The starting design is a nanobody, and its target is the transcription elongation factor GreA from a Spirochaetota bacterium.

Target sequence: MSGVMILADGLKRLKALVNLLRANRKTDKAAALASRVSFLEAQERSGSKLPRVWPNSYVTVKNLDSGETYGYKLVFPNEADGGKGNISLLTPLGMALIGRERGESFVYNSPGGLVRMVLLDLSNED

Starting nanobody: EVQLVESGGGLVQPGGSLRLSCAASGSISNILFMAWYRQAPGKGRELVAGILSDGRTLYADSVKGRFTISRDNAKNTLYLQMNSLRPEDTAVYYCAFDIRRGFWRTSEAYWGQGTLVTVSS

Predicted complex (target, then binder):
Amino acid sequence: MSGVMILADGLKRLKALVNLLRANRKTDKAAALASRVSFLEAQERSGSKLPRVWPNSYVTVKNLDSGETYGYKLVFPNEADGGKGNISLLTPLGMALIGRERGESFVYNSPGGLVRMVLLDLSNED
Amino acid sequence: EVQLVESGGGLVQPGGSLRLSCAASGSISNILFMAWYRQAPGKGRELVAGILSDGRTLYADSVKGRFTISRDNAKNTLYLQMNSLRPEDTAVYYCAFDIRRGFWRTSEAYWGQGTLVTVSS
């Protein structure tokens, strides 16, 4: 199965998660995720072939203030395992990563304040 | 293994220019990010400028328009051209490479020893 087929299936699963969040009255998370999903959908519609972060992407990210670099796999919430570096796409960092391209810098709101990051690398599952 | 050696630091008057060099030796492959950081006495380390493997650059706001990061791929050398230097640019400057080693989730940061830049007022 090509990466393009996996990415199309990922949109369906992400939309389902948005709907689940709405059904459970988690409106702030639902809105944040829906925004990232709409961005991904627009990129797919435009025919863009740039690799972007999706569920099950492996990412290498760098905190631009501390200089620390981290490796994660971005997963659906039921697959999260901090000990294995599998972060839920519903965490602040996870949501901020959805749809980012390699080399993109971004800011996300952590419990400790705003964190500036750069996406150094990503790998999507085959 | 990768070793990084900085050079080009020194004493310069405000408004002056310096060019820092960072020579990389060893097995240089799968470089994710090359960057210059600086640390002034009593302060934390901060990013000055970075360059991604595809050539895109990023800069700290405090140095935009004055500093230029560049790379010579043939020589595996990273540069920082520093113009219009100010006393607040005084710091030890470090180069650092982030390199992916083997397995996807393993990456290593390699740091140089640092080179002192002093801008006297």

Numbering runs sequentially along each chain, without an antibody scheme. Every structure and binding verdict here comes from computation, with nothing measured.

The nanobody's CDR1 lies against target K62, L120 and D121, and CDR2 meets target R102 and G103. CDR3 stretches over the strands, with D98 and R100 forming salt bridges and W104 resting by target Y58. Framework residues Y37 and L47 also make contact. Each mutant is compared with the baseline, the best design so far.

## Mutant 1: positions 56 and 107

Binder R56 hydrogen-bonds to the backbone of target R102 and rests on G103, while binder S107 grazes target T60 and T69. Should we expect R56L with S107R to leave binding intact, or change it?

Prediction: Change it, much for the worse. No reliable pose emerges. Leucine cannot supply arginine's side-chain hydrogen bond, and R107 may be too bulky, but either could be responsible.

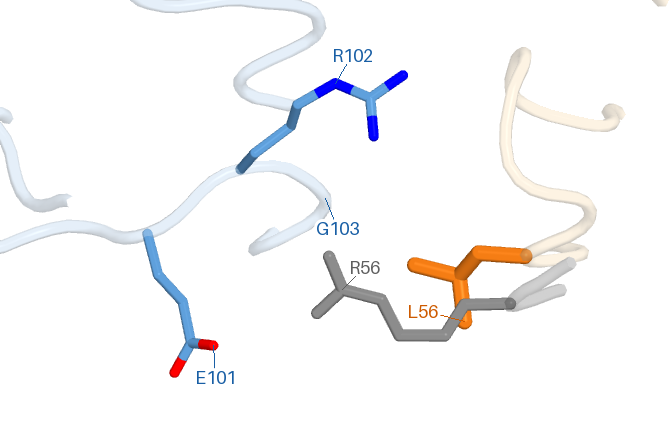
R56L beside target E101, R102 and G103, with the old side chain gray, the new one orange and the target's residues blue. Throughout, dashed lines are the polar contacts of just the one model drawn; a bond that most other predictions lack is treated as absent in the text.

## Mutant 2: positions 98 and 105

Binder D98 forms a salt bridge with target K62, hydrogen-bonds to T69 and touches L120. Binder R105 contacts target Y58 and the K84 backbone. Do D98E and R105E increase binding, decrease it or leave it unchanged?

Prediction: Decrease it sharply. The complex cannot be placed with confidence. Glutamate keeps the charge at 98 but may overreach, while E105 cannot donate arginine's hydrogen bond.

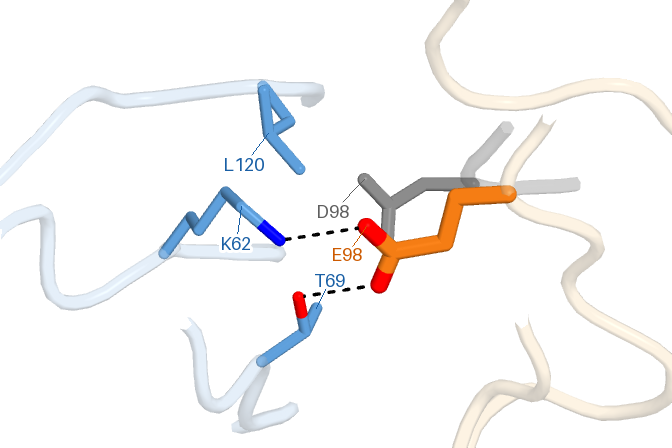
D98E with target K62, T69 and L120.

## Mutant 3: positions 56 and 105

Both of these binder arginines hydrogen-bond to the target's backbone, at R102 and K84 respectively. How would you characterise the outcome of R56M with R105H?

Prediction: Severely impaired binding. Again the pose is uncertain. Methionine offers length without charge, and histidine has less reach, so both backbone bonds may be lost.

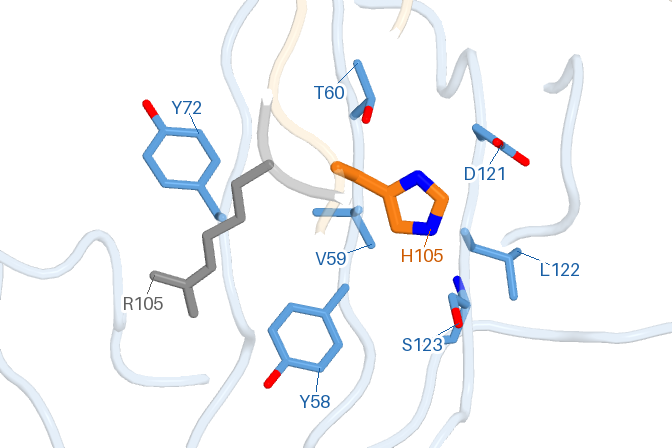
R105H with target Y58, T60, Y72 and neighbouring residues.

## Mutant 4: positions 52 and 54

Binder L52 rests on target G103, and binder D54 has no consistent partner. With L52V and D54N, does the nanobody hold on as well as before?

Prediction: Yes, and far better. V52 touches target L120 as well as G103, and N54 lies against target R102, hydrogen-bonding to its backbone. Binder R100 gains a bond to target T60, though D98 leaves L120. A compact valine and an amide that can donate hydrogen bonds plausibly seat CDR2 more snugly. Both replacements enter the baseline.

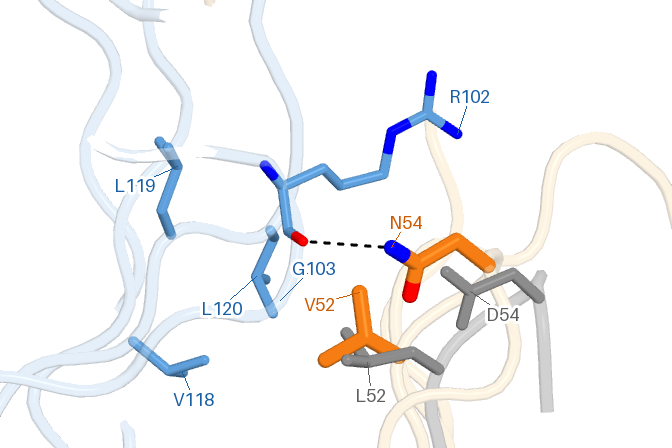
L52V and D54N with target R102, G103 and V118 to L120.

## Mutant 5: positions 98 and 107

Binder D98 pairs with target K62, and S107 only brushes target T69. Is the mutant with D98N and S107K a stronger binder?

Prediction: No, a much weaker one. N98 keeps just a hydrogen bond to target K62, and K107 meets target T60. Binder R100 and R105 lose hydrogen bonds. Neutralising the aspartate while adding a lysine probably leaves this patch too positive.

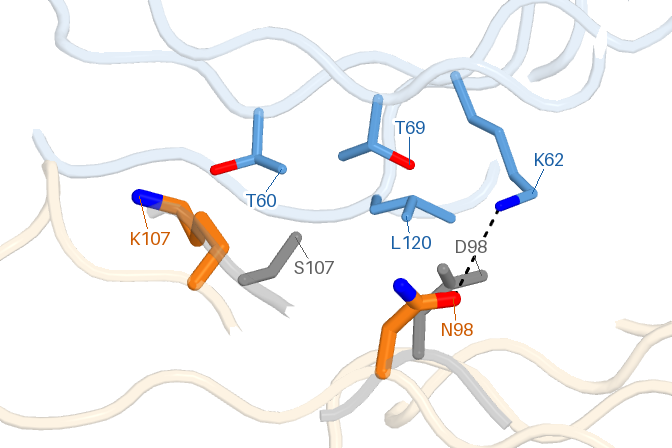
D98N and S107K with target T60, K62, T69 and L120.

## Mutant 6: positions 53 and 56

In this baseline, binder S53 grazes target R102 and L120, while R56 forms a salt bridge with target E101 and rests on G103. Do S53G and R56G reduce affinity?

Prediction: Yes, they reduce it. G53 still skims target R102, but G56 has no lasting contact, and binder W104 shifts toward target G71 and Y72. The missing salt bridge and a floppier loop are both plausible causes.

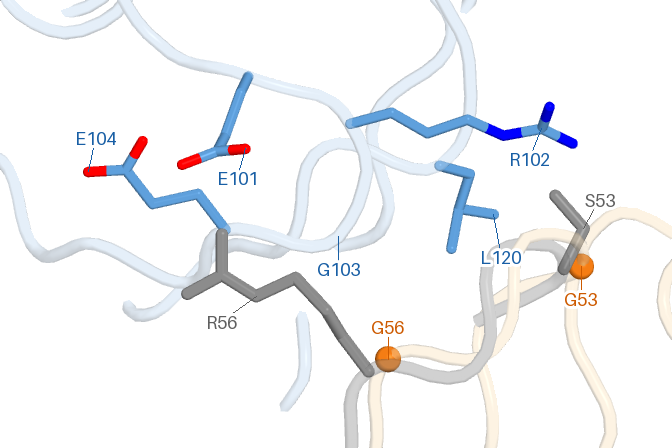
R56G and S53G with target E101 to E104 and L120.

## Mutant 7: positions 56 and 100

Binder R56 pairs with target E101, and R100 hydrogen-bonds to target T60. Will R56Y with R100L preserve binding or alter it?

Prediction: Alter it, for the worse. Y56 retains only target G103, L100 finds no regular partner, and binder W104 moves off target D121 to S123. Uncharged bulk seems a poor substitute for these polar contacts.

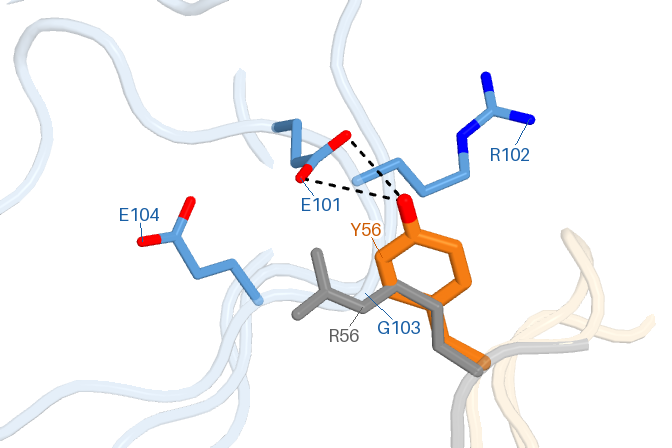
R56Y with target E101 to E104.

## Mutant 8: positions 53 and 98

Binder S53 lightly touches target R102 and L120, and D98 pairs with target K62. With S53D and D98Q, is binding increased, decreased or unchanged?

Prediction: Greatly decreased. D53 gains a salt bridge to target R102, and Q98 hydrogen-bonds to target K62 and T69. However, the charge pair at 98 disappears, and binder L32 and V52 leave target L120. Those losses apparently outweigh the new bridge.

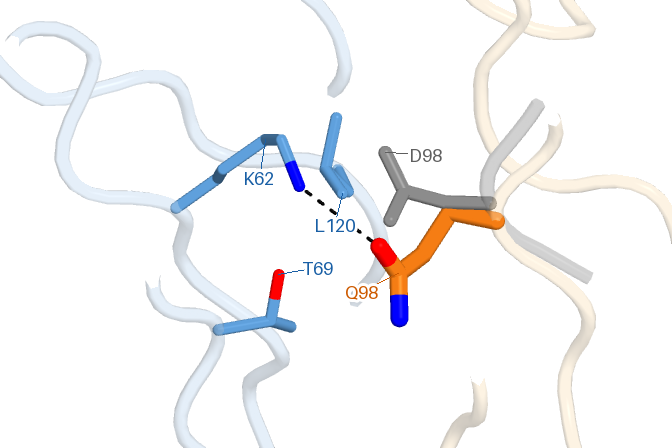
D98Q with target K62, T69 and L120.

## Mutant 9: positions 104 and 106

Binder W104 lies on target Y58 and D121 to S123, while T106 makes no sustained contact. What outcome do you expect from W104Y with T106G?

Prediction: Improved binding. Y104 keeps target Y58 but settles against Y72, K73, K84 and G85, hydrogen-bonding to N86. G106 skims the neighbouring target strands, and binder F103 reaches target Y58, although R100 and R105 lose hydrogen bonds. Glycine may let the loop bend so that tyrosine can use both ring and hydroxyl. The pair joins the baseline.

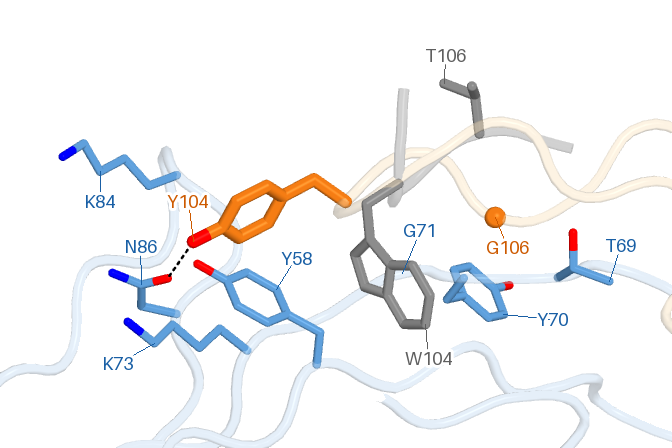
W104Y and T106G with target Y58, T69 to G71, K73, K84 and N86, the old binder overlaid on the new pose.

## Mutant 10: positions 103 and 104

Binder F103 now touches target Y58 and S123, and Y104 bonds to target N86. With F103P and Y104F, is the grip as good as before?

Prediction: No, it holds on less well. P103 loses contact, and F104 lies on target Y58 and S123, away from the tyrosine's site. The absent hydroxyl could explain this, as could proline reshaping the loop.

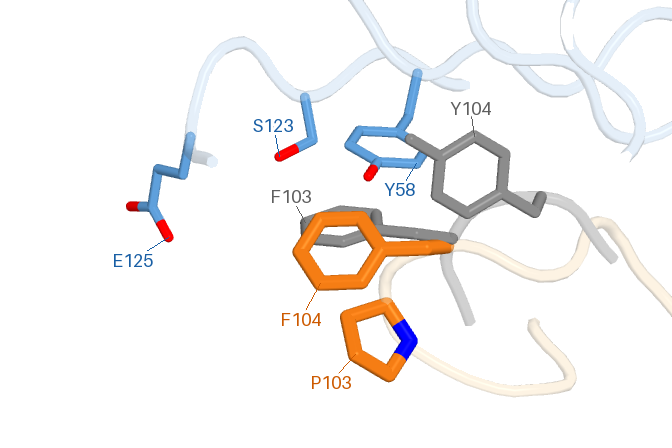
Y104F and F103P with target Y58, S123 and E125, the old binder overlaid on the new pose.

## Mutant 11: positions 32 and 33

Binder L32 covers target L120 and D121, and F33 covers target K62 and L120. Do L32V and F33M make a stronger binder?

Prediction: No, a weaker one. V32 keeps both partners, but M33 keeps only target L120. The flat phenyl ring may shield the lysine's hydrocarbon stem better, though the shorter valine could also contribute.

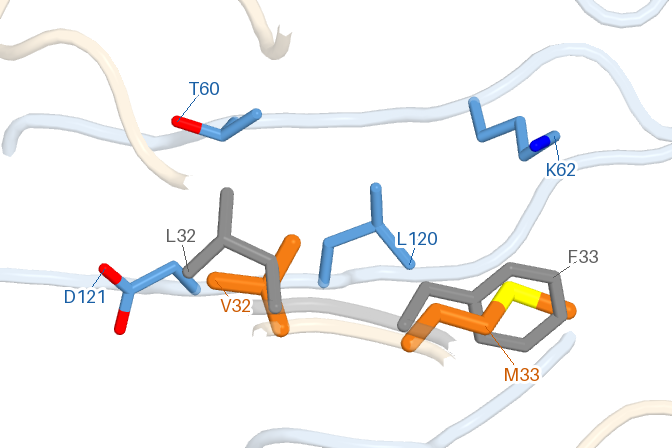
L32V and F33M with target T60, K62, L120 and D121.

## Mutant 12: positions 59 and 104

Binder Y59 has no stable target contact, whereas Y104 nestles among target Y58, Y72, K73 and K84 to N86. Does Y59E with Y104D lower affinity?

Prediction: Yes, considerably. Neither acid engages the target, and binder F103 loses its partners. Despite the target lysines there, the site appears to want a ring more than a negative charge. An indirect effect of E59 remains possible.

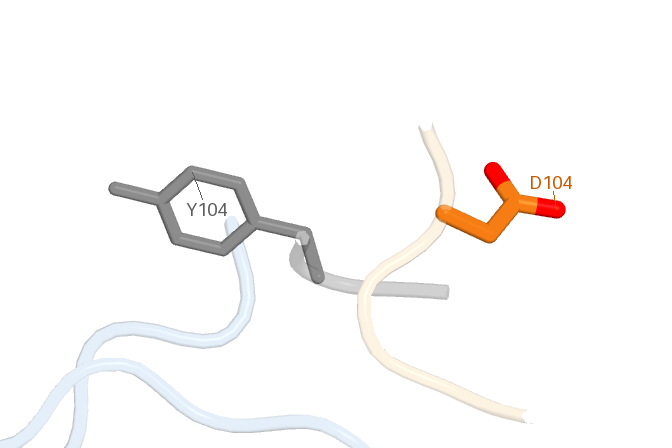
Y104D, with the old binder overlaid on the new pose and no target residue close enough to draw.

## Mutant 13: positions 54 and 104

Binder N54 bonds to the target R102 backbone, and Y104 spans target Y58 to N86 across the surface. Should N54D with Y104R leave binding intact, or change it?

Prediction: Change it, much for the worse. D54 merely brushes target R102 and G103. R104 keeps target Y58 and forms a salt bridge with D126, but abandons the rest of the site. The new charge pair probably cannot repay the lost packing and hydrogen bonds.

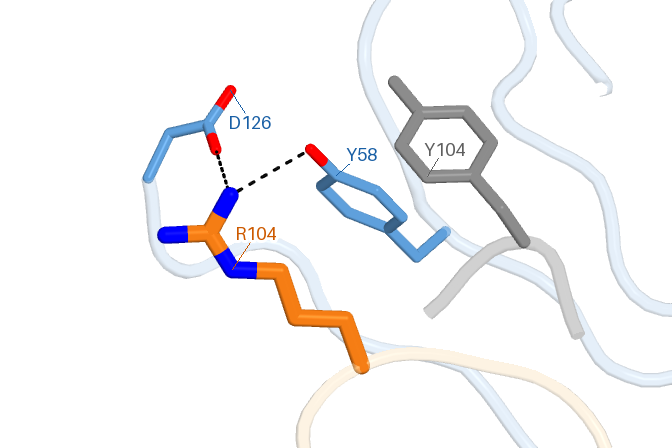
Y104R with target Y58 and D126, the old binder overlaid on the new pose.

## Mutant 14: positions 52 and 56

Binder V52 sits against target R102, G103 and L120, beside R56 and its bridge to target E101. How would you classify the effect of V52I with R56F?

Prediction: A large decrease in binding. I52 has the same partners as valine, while F56 retains only target G103. The lost salt bridge is the likelier cause, although isoleucine might crowd the site.

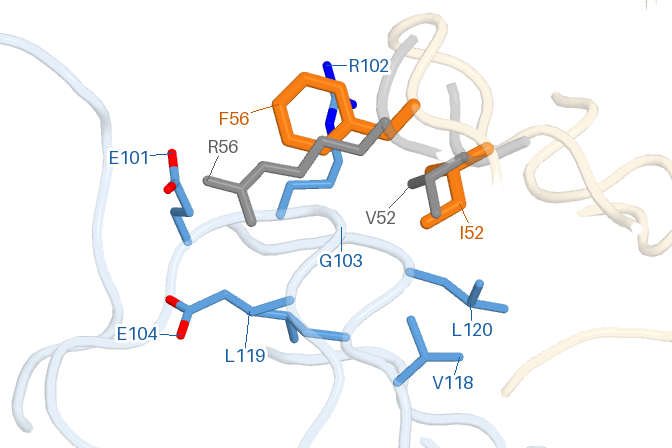
V52I and R56F with target E101 to E104 and V118 to L120.

## Mutant 15: positions 98 and 100

Binder D98 pairs with target K62. Binder R100 pairs with target D121, though it also sits near the like charge of target R102. What follows from D98G with R100G?

Prediction: Badly impaired binding. No dependable pose is found. Removing two salt bridges and loosening CDR3 presumably costs more than any relief from repulsion.

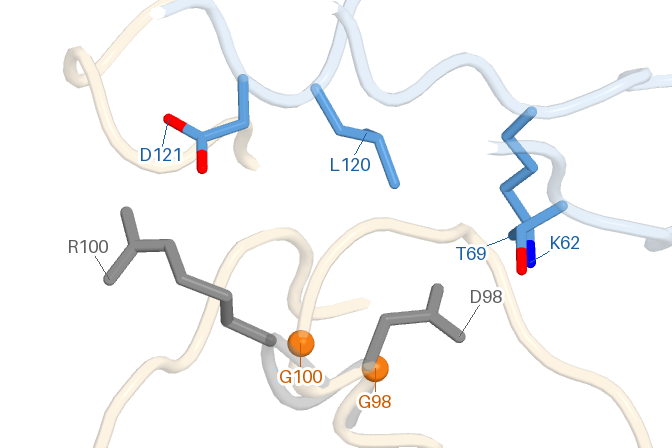
R100G and D98G with target K62, T69, L120 and D121, the mutant overlaid on the earlier design's pose.

## Mutant 16: positions 54 and 56

Binder N54 and R56 together contact target E101 to G103. Does the nanobody hold on equally well with N54K and R56Y?

Prediction: No, far less well. K54 scarcely reaches target R102, Y56 keeps only target G103, and binder Y37 loses its bond to target K62. CDR2 gives up both polar links, and the lysine may be repelled by target R102.

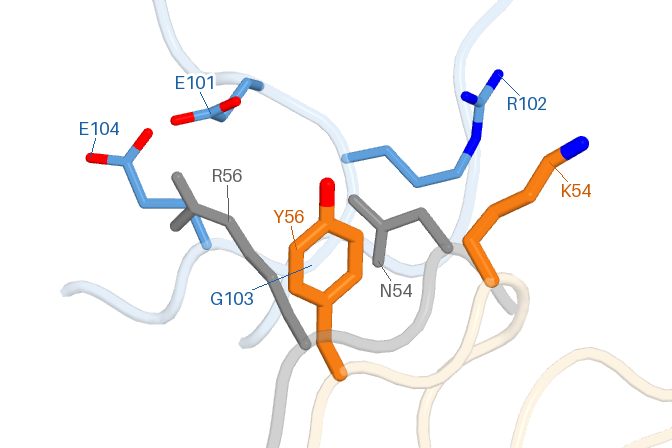
R56Y and N54K with target E101 to E104.

## Mutant 17: positions 53 and 105

Binder S53 skims target R102 and L120, and R105 now only grazes target G71. Is the mutant with S53V and R105Y a stronger binder?

Prediction: No, a much weaker one. V53 and Y105 remain marginal contacts, while binder F103 leaves target S123 and Y104 leaves target Y72. These small shifts do not readily explain so large a drop.

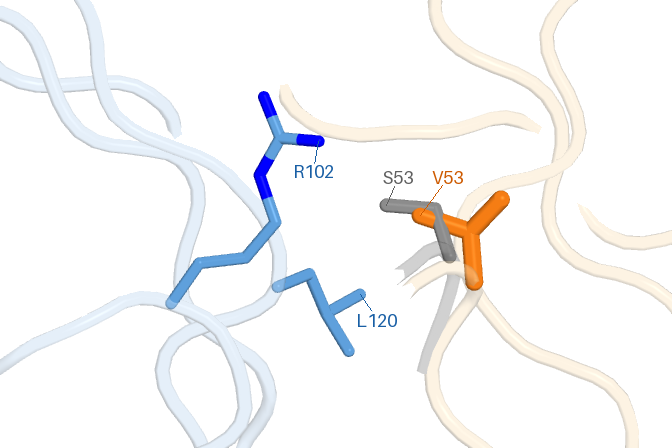
S53V with target R102 and L120.

## What the target asks of a binder

The best design is mutant 9, which carries L52V, D54N, W104Y and T106G. It has a confidently modelled interface and is predicted to bind far better than the start.

Final nanobody: EVQLVESGGGLVQPGGSLRLSCAASGSISNILFMAWYRQAPGKGRELVAGIVSNGRTLYADSVKGRFTISRDNAKNTLYLQMNSLRPEDTAVYYCAFDIRRGFYRGSEAYWGQGTLVTVSS

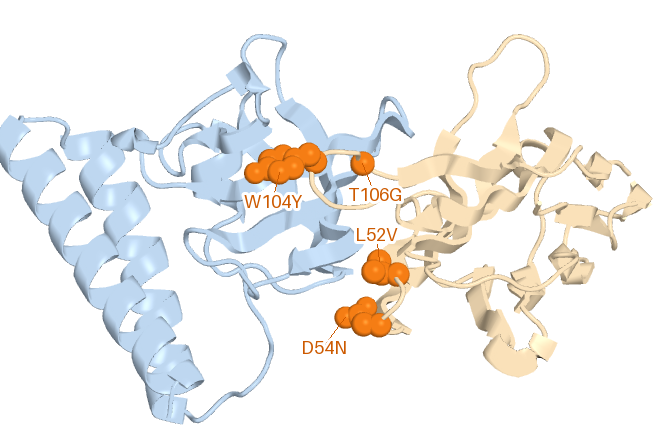
The final complex, with the target pale blue, the binder pale orange and side chains that differ from the start as orange spheres.

Replacements always come in pairs here, so preferences at single positions are inferences.

In CDR1, the predictions favor leucine at 32 and phenylalanine at 33, covering target L120 and its neighbours. In CDR2, they favor a compact valine at 52, asparagine at 54 for the target R102 backbone, and arginine at 56 for target E101. In CDR3, they favor aspartate at 98 for target K62 and arginine at 100 for target D121. Phenylalanine at 103 and tyrosine at 104 then lie against target Y58, with the tyrosine bonding to target N86 and glycine nearby at 106.

The predictions argue against neutralising or lengthening binder D98, removing the charge at 56, placing a charge at 54 or 104, or putting a long basic side chain at 107. They also favor keeping binder S53 and R105, light as their contacts are. A new salt bridge is no reason to give up established packing and hydrogen bonds.